Side-chain requirements of a nanobody modelled against ClpS

A helical histidine of the bacterial Clp protease adaptor ClpS presents its ring to a nanobody, offering both a surface to lie against and a partner for hydrogen bonds. The structures and binding changes described here are computational predictions, not observations.

Target sequence: MNYLPFSLLGSESGGQEQEAPDIDVDVLEKEQEDDEEKSPWRVILFDDDIHTFDEVIGQLIKALGCTQDHAEELTYKVHNEGKAEVYKGSFEDCFEVNGVLKEIQLVTEIKG

Starting nanobody: DVQLVESGGGLVQPGGSLRLSCAASGFTSSLGIMSWFRQAPGKEREFIGAIRWSVGSTYYADSEKGRFTISRDNSKNTLYLQMNSLRPEDTAVYYCAAERDRGGKLGRRIDYWGQGTLVTVSS

Predicted starting complex, target first:
């Protein structure tokens, strides 16, 4: 299951058990998922010919908190395939990620 | 400027293996990324994978199932594609491509294409 500071809401109590309560265990169900419930929100990053690989890699690390290797992989995908889904999560988390990416004017989109 | 020549194609049975080569010549010091593509009869050209020339890191298209490996030999300015467990649907003309390094910028622009080498997988 999940987490964020409650007051900030970043994670989602949404799972499915907000009411069922405090749930520790795996505040998330494996049943997860059920990834087929409804598609989670996503951030899509698009290619451009203005930014360098290093600039994009750095901003992805800042936005996602991911490893260098993962940011490189995403940046390669953007370059070679024109776009990549760089993050999947709640709308609020996607909004935050998107905002960090936009700090250097990357071309992005939030999709539901 | 830069010339790319593929070789190693041919007829192979399903389940077989084949190694393609792409020799680069000319002003190769400016190369940034080299790539493999293929085009089956009647289909659009399909990206297979790429290698960042200076460091050797590789990227493969999501549709690739791990049967292909890209590598390089900098001393010979040669790109390789090792293909294993070949299937009839791998039949295509395989192309080598290269992008010049433009200060490390994104924005894929294939500057050079090879002529292609035909791979036929048939029982």

With each chain numbered sequentially, rather than by an antibody convention, that histidine is the target's H79. In the starting design, the binder's E99 hydrogen-bonds to it, while I33 and R108 lie against it. The binder's CDR3 loop pairs the backbones of G104, L106 and G107 with those of the target's F53, H51 and D48, respectively. The binder's F47, R52, Y59 and D62 meet the target's helical residues Y76, K77, N80 and E81. Each variant carries one binder mutation added to the best design so far.

G104H, in CDR3, is expected to weaken the complex. The glycine shares a backbone hydrogen bond with the target's F53, whereas the histidine variant cannot be placed reliably on the target. A side chain may crowd this close approach or restrict the shape of the loop.

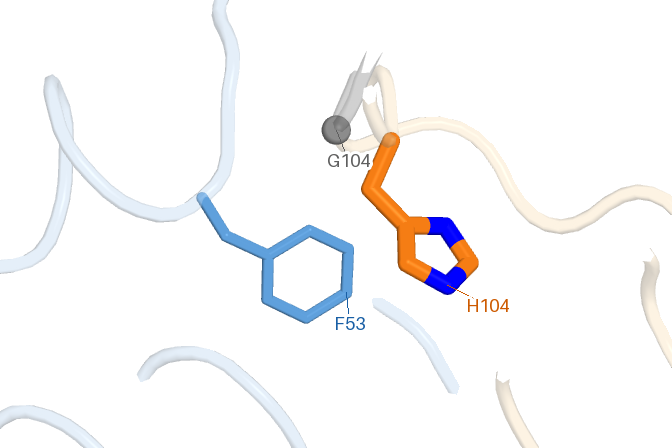
G104H beside the target's F53, with the old residue in gray, the new one in orange and the target in blue. These views use one predicted model apiece and draw its polar contacts as dashes; some don't hold up in repeat predictions, and the text doesn't count them.

Y59Q, in CDR2, is predicted to benefit binding. The tyrosine lies against the target's Y76, K77, N80 and E81 and hydrogen-bonds to E81. Glutamine covers less of this helix, but keeps the K77 contact and hydrogen-bonds to both N80 and E81. Elsewhere, the binder's I33 reaches the target's Y76, and the binder's R52 gains a salt bridge to the target's E72. A flexible amide may suit this polar surface better than a ring while letting its neighbours settle. The mutation is carried forward.

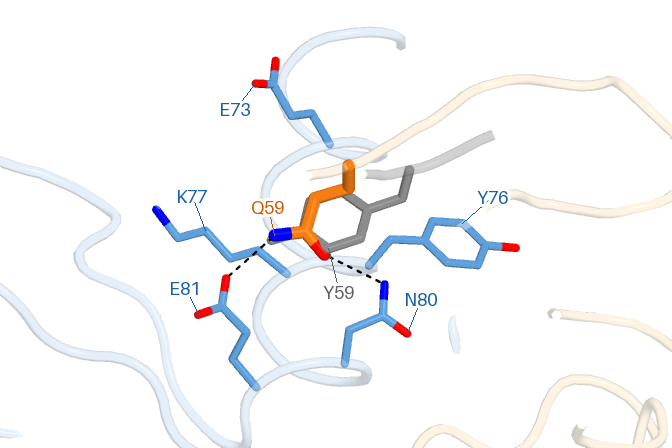
Y59Q with the target's E73, Y76, K77, N80 and E81.

Under R108V, in CDR3, the modelled interaction is strongly disfavoured. Arginine rests against the target's H79 and N80, hydrogen-bonds to the N80 backbone, and bonds through its own backbone to the target's D47. Valine yields no dependable arrangement of the complex, perhaps because a short, branched hydrocarbon has neither the reach nor the polar groups to replace arginine.

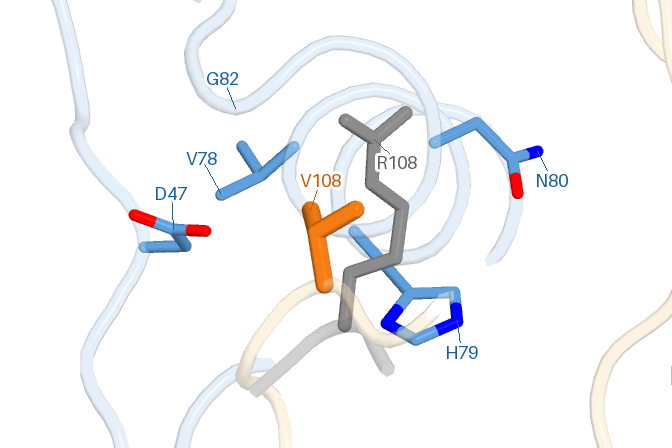
R108V near the target's D47, V78, H79 and N80.

In the G104S variant, the computed interaction is greatly weakened. No trustworthy pose emerges to show what becomes of the backbone bond to the target's F53. Serine is small, so bulk alone is an unlikely explanation for the results at this position. The loop may depend on backbone angles that glycine adopts more readily than other residues.

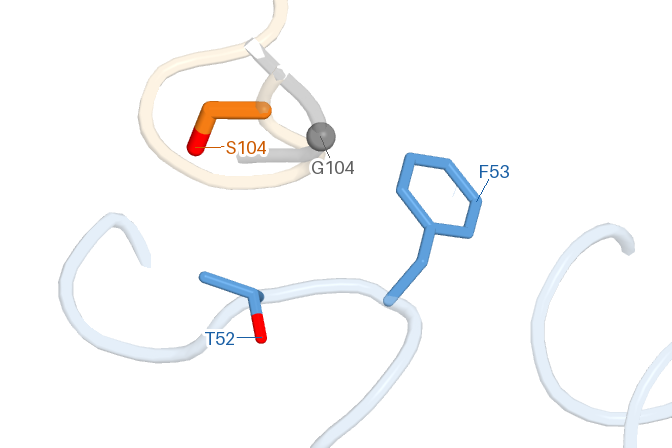
G104S laid onto the earlier design's pose, beside the target's T52 and F53.

With L106H, in CDR3, the nanobody is predicted to rank far below the best design so far. In that design, leucine touches the target's D47 and F53, and its backbone hydrogen-bonds to the target's H51 and H79. The histidine variant has no well-defined placement. Its polar ring may be costly to bury where the hydrocarbon of leucine sits.

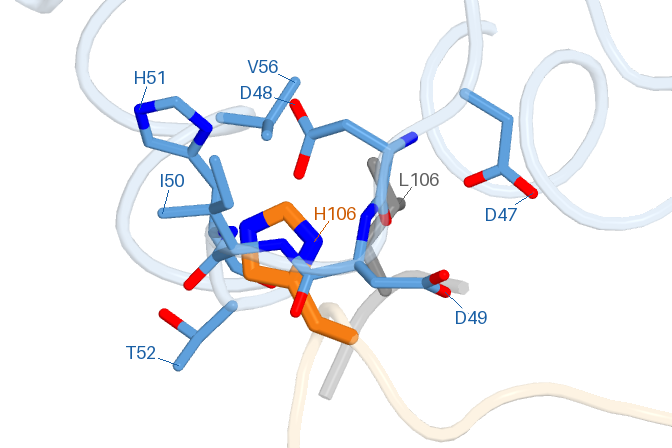
L106H superimposed on the earlier design's pose, with the target's D47 to T52 and V56.

L106R is compared with the same design, and its predicted binding is judged much worse. Arginine forms salt bridges with the target's D47 and D48, bonds to the H51 backbone through its side chain, and touches T52 and F53. However, the backbone bonds made by leucine disappear, the nanobody shifts, and the binder's Q59 loses the target's K77, N80 and E81. The new charge pairs apparently cannot repay the disruption of the wider interface.

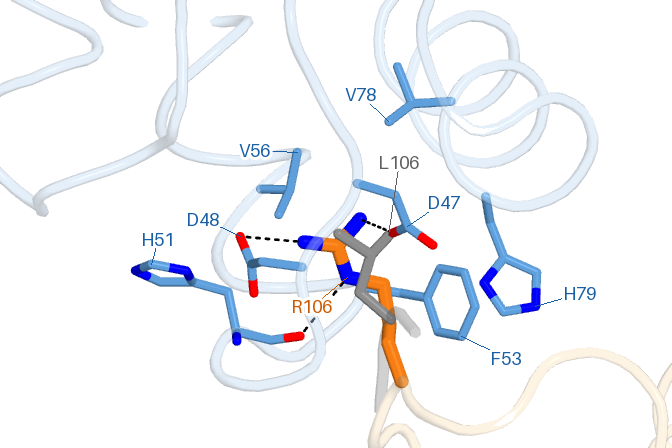
L106R among the target's D47, D48, H51, F53, V56, V78 and H79.

R108N is expected to loosen the complex. Asparagine stays against the target's H79 and hydrogen-bonds to its backbone, but lacks the links of arginine to the target's D47 and N80. The binder's R52 also loses its salt bridge, and the binder's L106 exchanges the target's F53 for V78. A short amide seems unable to span the target's loop and helix as arginine does.

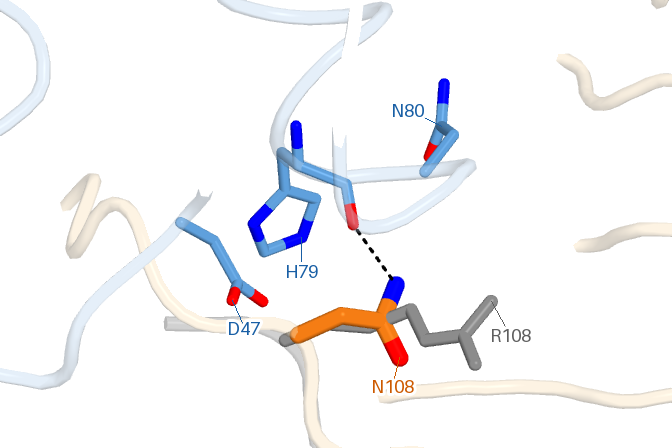
R108N beside the target's D47, H79 and N80.

For modelled binding, G107E in CDR3 is very harmful. Glycine pairs its backbone with that of the target's D48, while glutamate leaves the arrangement of the complex uncertain. Repulsion from the target's acidic D47, D48 and D49 is one possible cause, although simply adding a side chain could be enough.

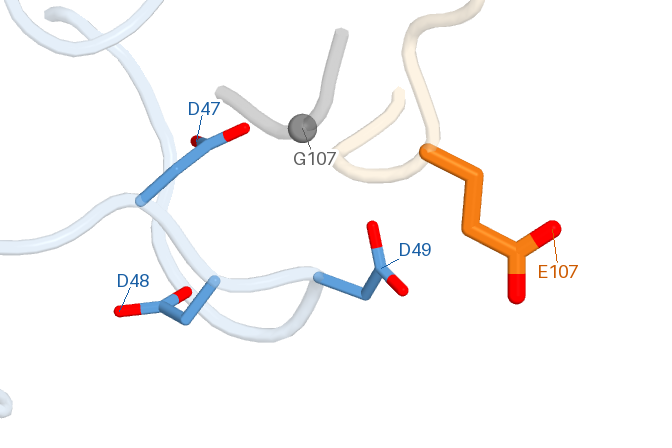
G107E overlaid on the earlier design's pose, with the target's D47, D48 and D49.

Under R52E, in CDR2, interaction with the target is predicted to be disfavoured. Arginine forms a salt bridge with the target's E72 and both lies against and hydrogen-bonds to Y76. Glutamate retains only a hydrogen bond to Y76, and the binder's Q59 loses contact with the target's K77. The lost charge pair and reduced packing plausibly share responsibility.

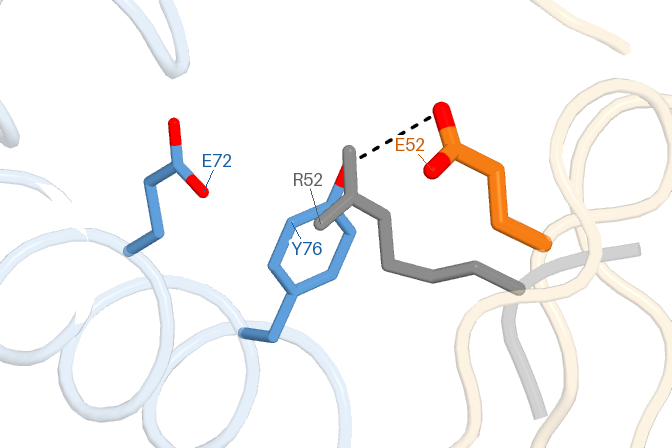
R52E with the target's E72 and Y76.

In the R108T variant, the modelled interaction is much weaker. Threonine keeps the backbone bond to the target's D47 and the contact with H79, and adds hydrogen bonds to both, but no longer reaches N80. Asparagine also loses N80, which suggests that this reach matters. The larger penalties for threonine and valine may reflect branching next to the backbone, which asparagine lacks.

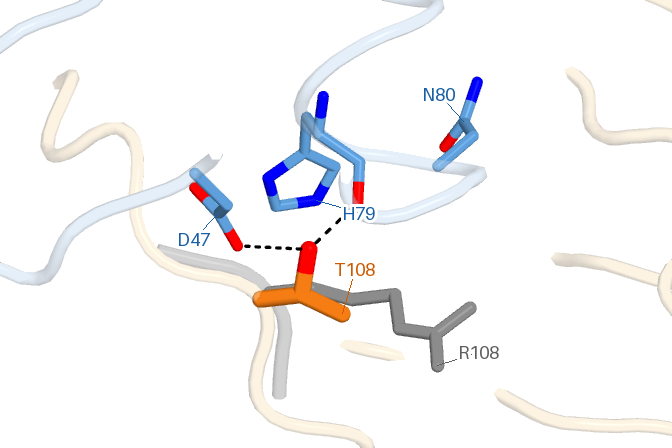
R108T near the target's D47, H79 and N80.

With I33P, in CDR1, the nanobody is expected to rank below the best design so far. Isoleucine leans on the ring of the target's Y76, whereas proline makes no persistent contact with the target. The loss of that nonpolar contact may be compounded by proline's constraint on the backbone.

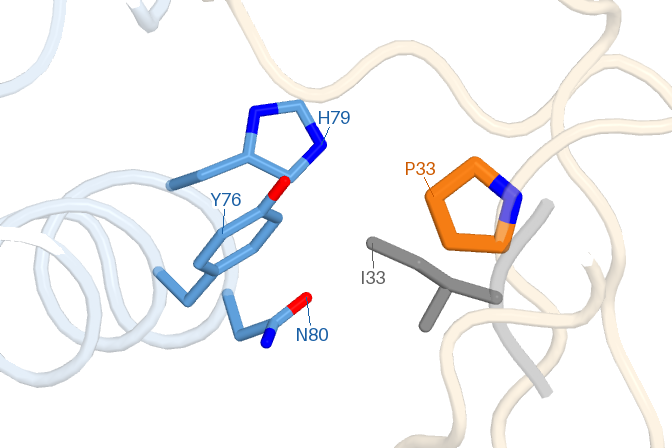
I33P with the target's Y76, H79 and N80.

L106F is set against the best design so far, and its computed binding is judged better. Phenylalanine preserves the backbone bonds to the target's H51 and H79. Where leucine touches the target's D47 and F53, the ring also meets D48, T52, V56, T75, V78 and H79. It appears to fill a pocket between the target's loop and helices more completely, without burying a polar group. L106F joins Y59Q in the design carried forward.

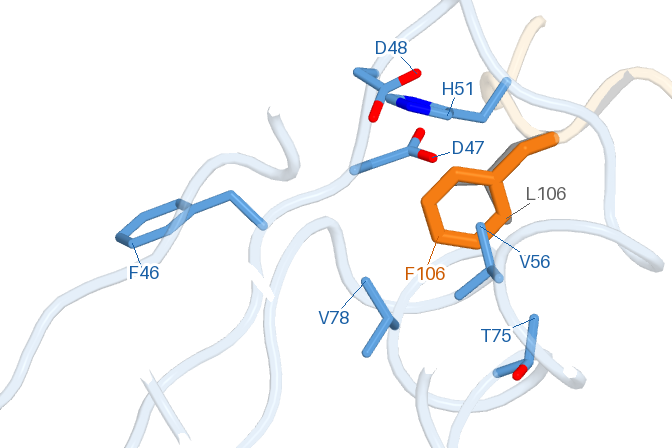
L106F among the target's F46, D47, D48, H51, V56, T75 and V78.

R52K is expected to weaken the complex severely. In place of the arginine contacts with the target's E72 and Y76, lysine gives no reliable pose. Positive charge alone thus seems insufficient, and the flat guanidinium group may be needed to engage both partners. The contacts do not explain why lysine incurs a larger penalty than glutamate does in the earlier design.

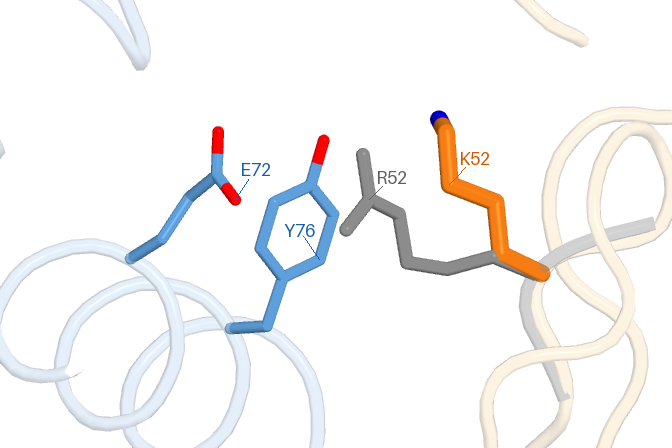
R52K laid onto the earlier design's pose, beside the target's E72 and Y76.

F106T is predicted to be highly detrimental to binding. Phenylalanine reaches from the target's D47 to V56, T75 and V78, while the threonine variant finds no convincing placement. A small, partly polar side chain probably leaves much of the pocket empty.

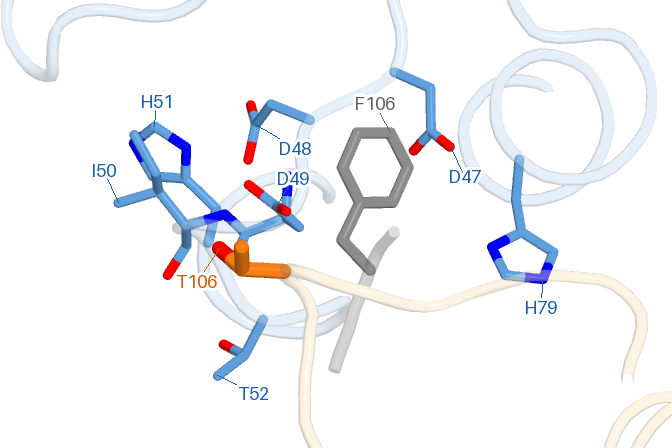
F106T superimposed on the earlier design's pose, with the target's D47 to T52 and H79.

Under G107Y, the computed interaction is heavily disfavoured. Tyrosine touches the target's D49, but the backbone bond to D48 is lost, the nanobody moves, and the binder's F106 also loses D48. Since an uncharged residue is damaging here too, crowding or backbone shape is a likelier common cause than charge.

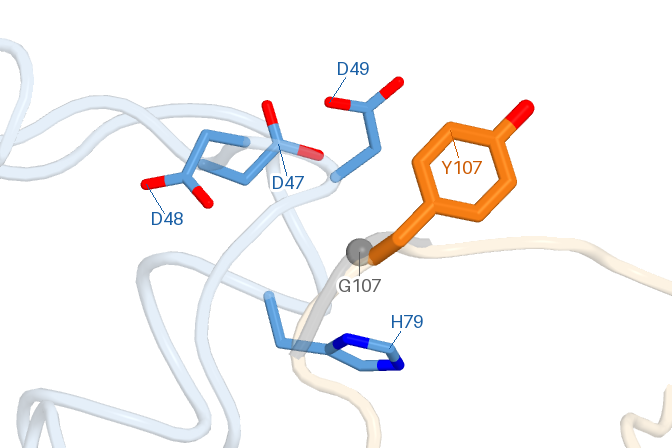
G107Y near the target's D47, D48, D49 and H79.

In the G107N variant, the predicted interaction is sharply weakened. The complex cannot be modelled with confidence, so the fate of the backbone bond to the target's D48 is unknown. Asparagine can often replace glycine in turns, and its poor result suggests that this position has little room for a side chain.

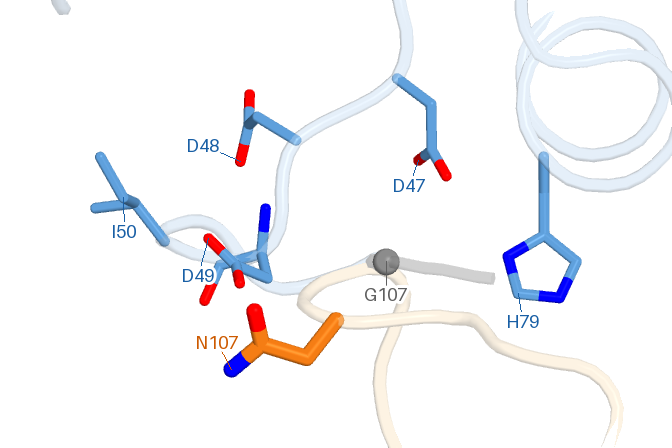
G107N overlaid on the earlier design's pose, with the target's D47 to I50 and H79.

With A50V, in CDR2, the nanobody is predicted to fall far below the best design so far. Alanine only grazes the target's N80, and valine presses against it. The binder's Q59 then gives up its bond to the target's E81, instead bonding to the E73 backbone and touching Y76. The binder's F106 loses the target's D48 and F53. Even modest added bulk here seems to disturb the fit across the interface.

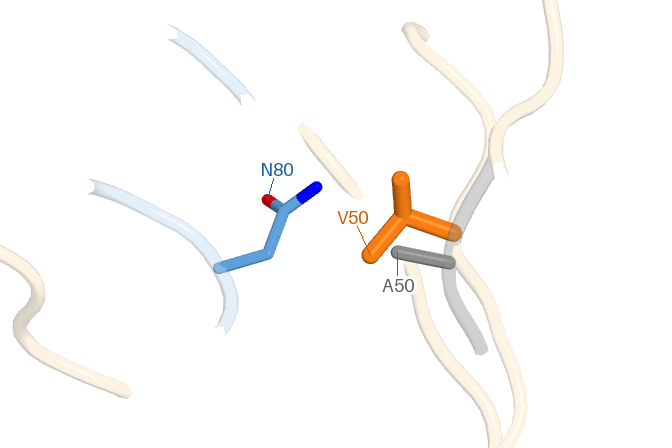
A50V beside the target's N80.

F106Q is weighed against the best design so far, and its modelled binding is judged far worse. The extensive pocket contacts of phenylalanine give way to an unresolved placement. Glutamine is longer than threonine but also polar, supporting the inference that this pocket prefers nonpolar bulk.

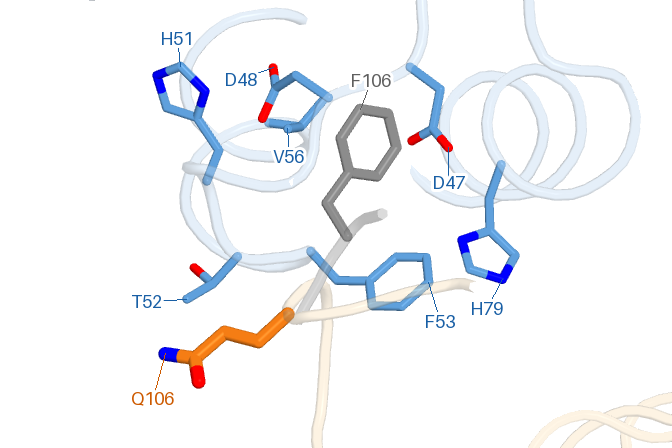
F106Q laid onto the earlier design's pose, with the target's D47, D48, H51, T52, F53, V56 and H79.

The best design overall is Y59Q/L106F. It is predicted to bind far better than the starting nanobody, and its interface is modelled with confidence.

Final sequence: DVQLVESGGGLVQPGGSLRLSCAASGFTSSLGIMSWFRQAPGKEREFIGAIRWSVGSTQYADSEKGRFTISRDNSKNTLYLQMNSLRPEDTAVYYCAAERDRGGKFGRRIDYWGQGTLVTVSS

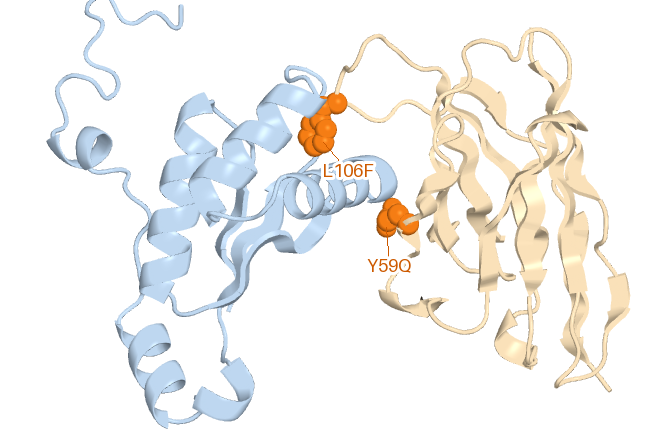
The whole final complex, with the target in pale blue, the binder in pale orange and the Y59Q/L106F side chains as orange spheres.

The predictions favour a binder that places a large nonpolar side chain at position 106, among the target's F53, V56, T75, V78 and H79. Phenylalanine serves better than leucine, and the polar or charged replacements fare far worse. Around it, they favour glycines at 104 and 107, which pair with the target's backbone, and arginine at 108, which links the target's D47 to H79 and N80.

Along the target's helix, the preferred binder residues are glutamine at 59 for N80 and E81, arginine at 52 for E72 and Y76, isoleucine at 33 for Y76, and a small alanine at 50. The binder's F47, D62 and E99 also contact this helix, but their alternatives are untested. The models argue against adding side chains at either glycine, shortening either arginine, placing proline at 33 or enlarging position 50. More generally, they disfavour a new local contact that comes at the expense of the backbone pairing or the fit of the rest of the interface.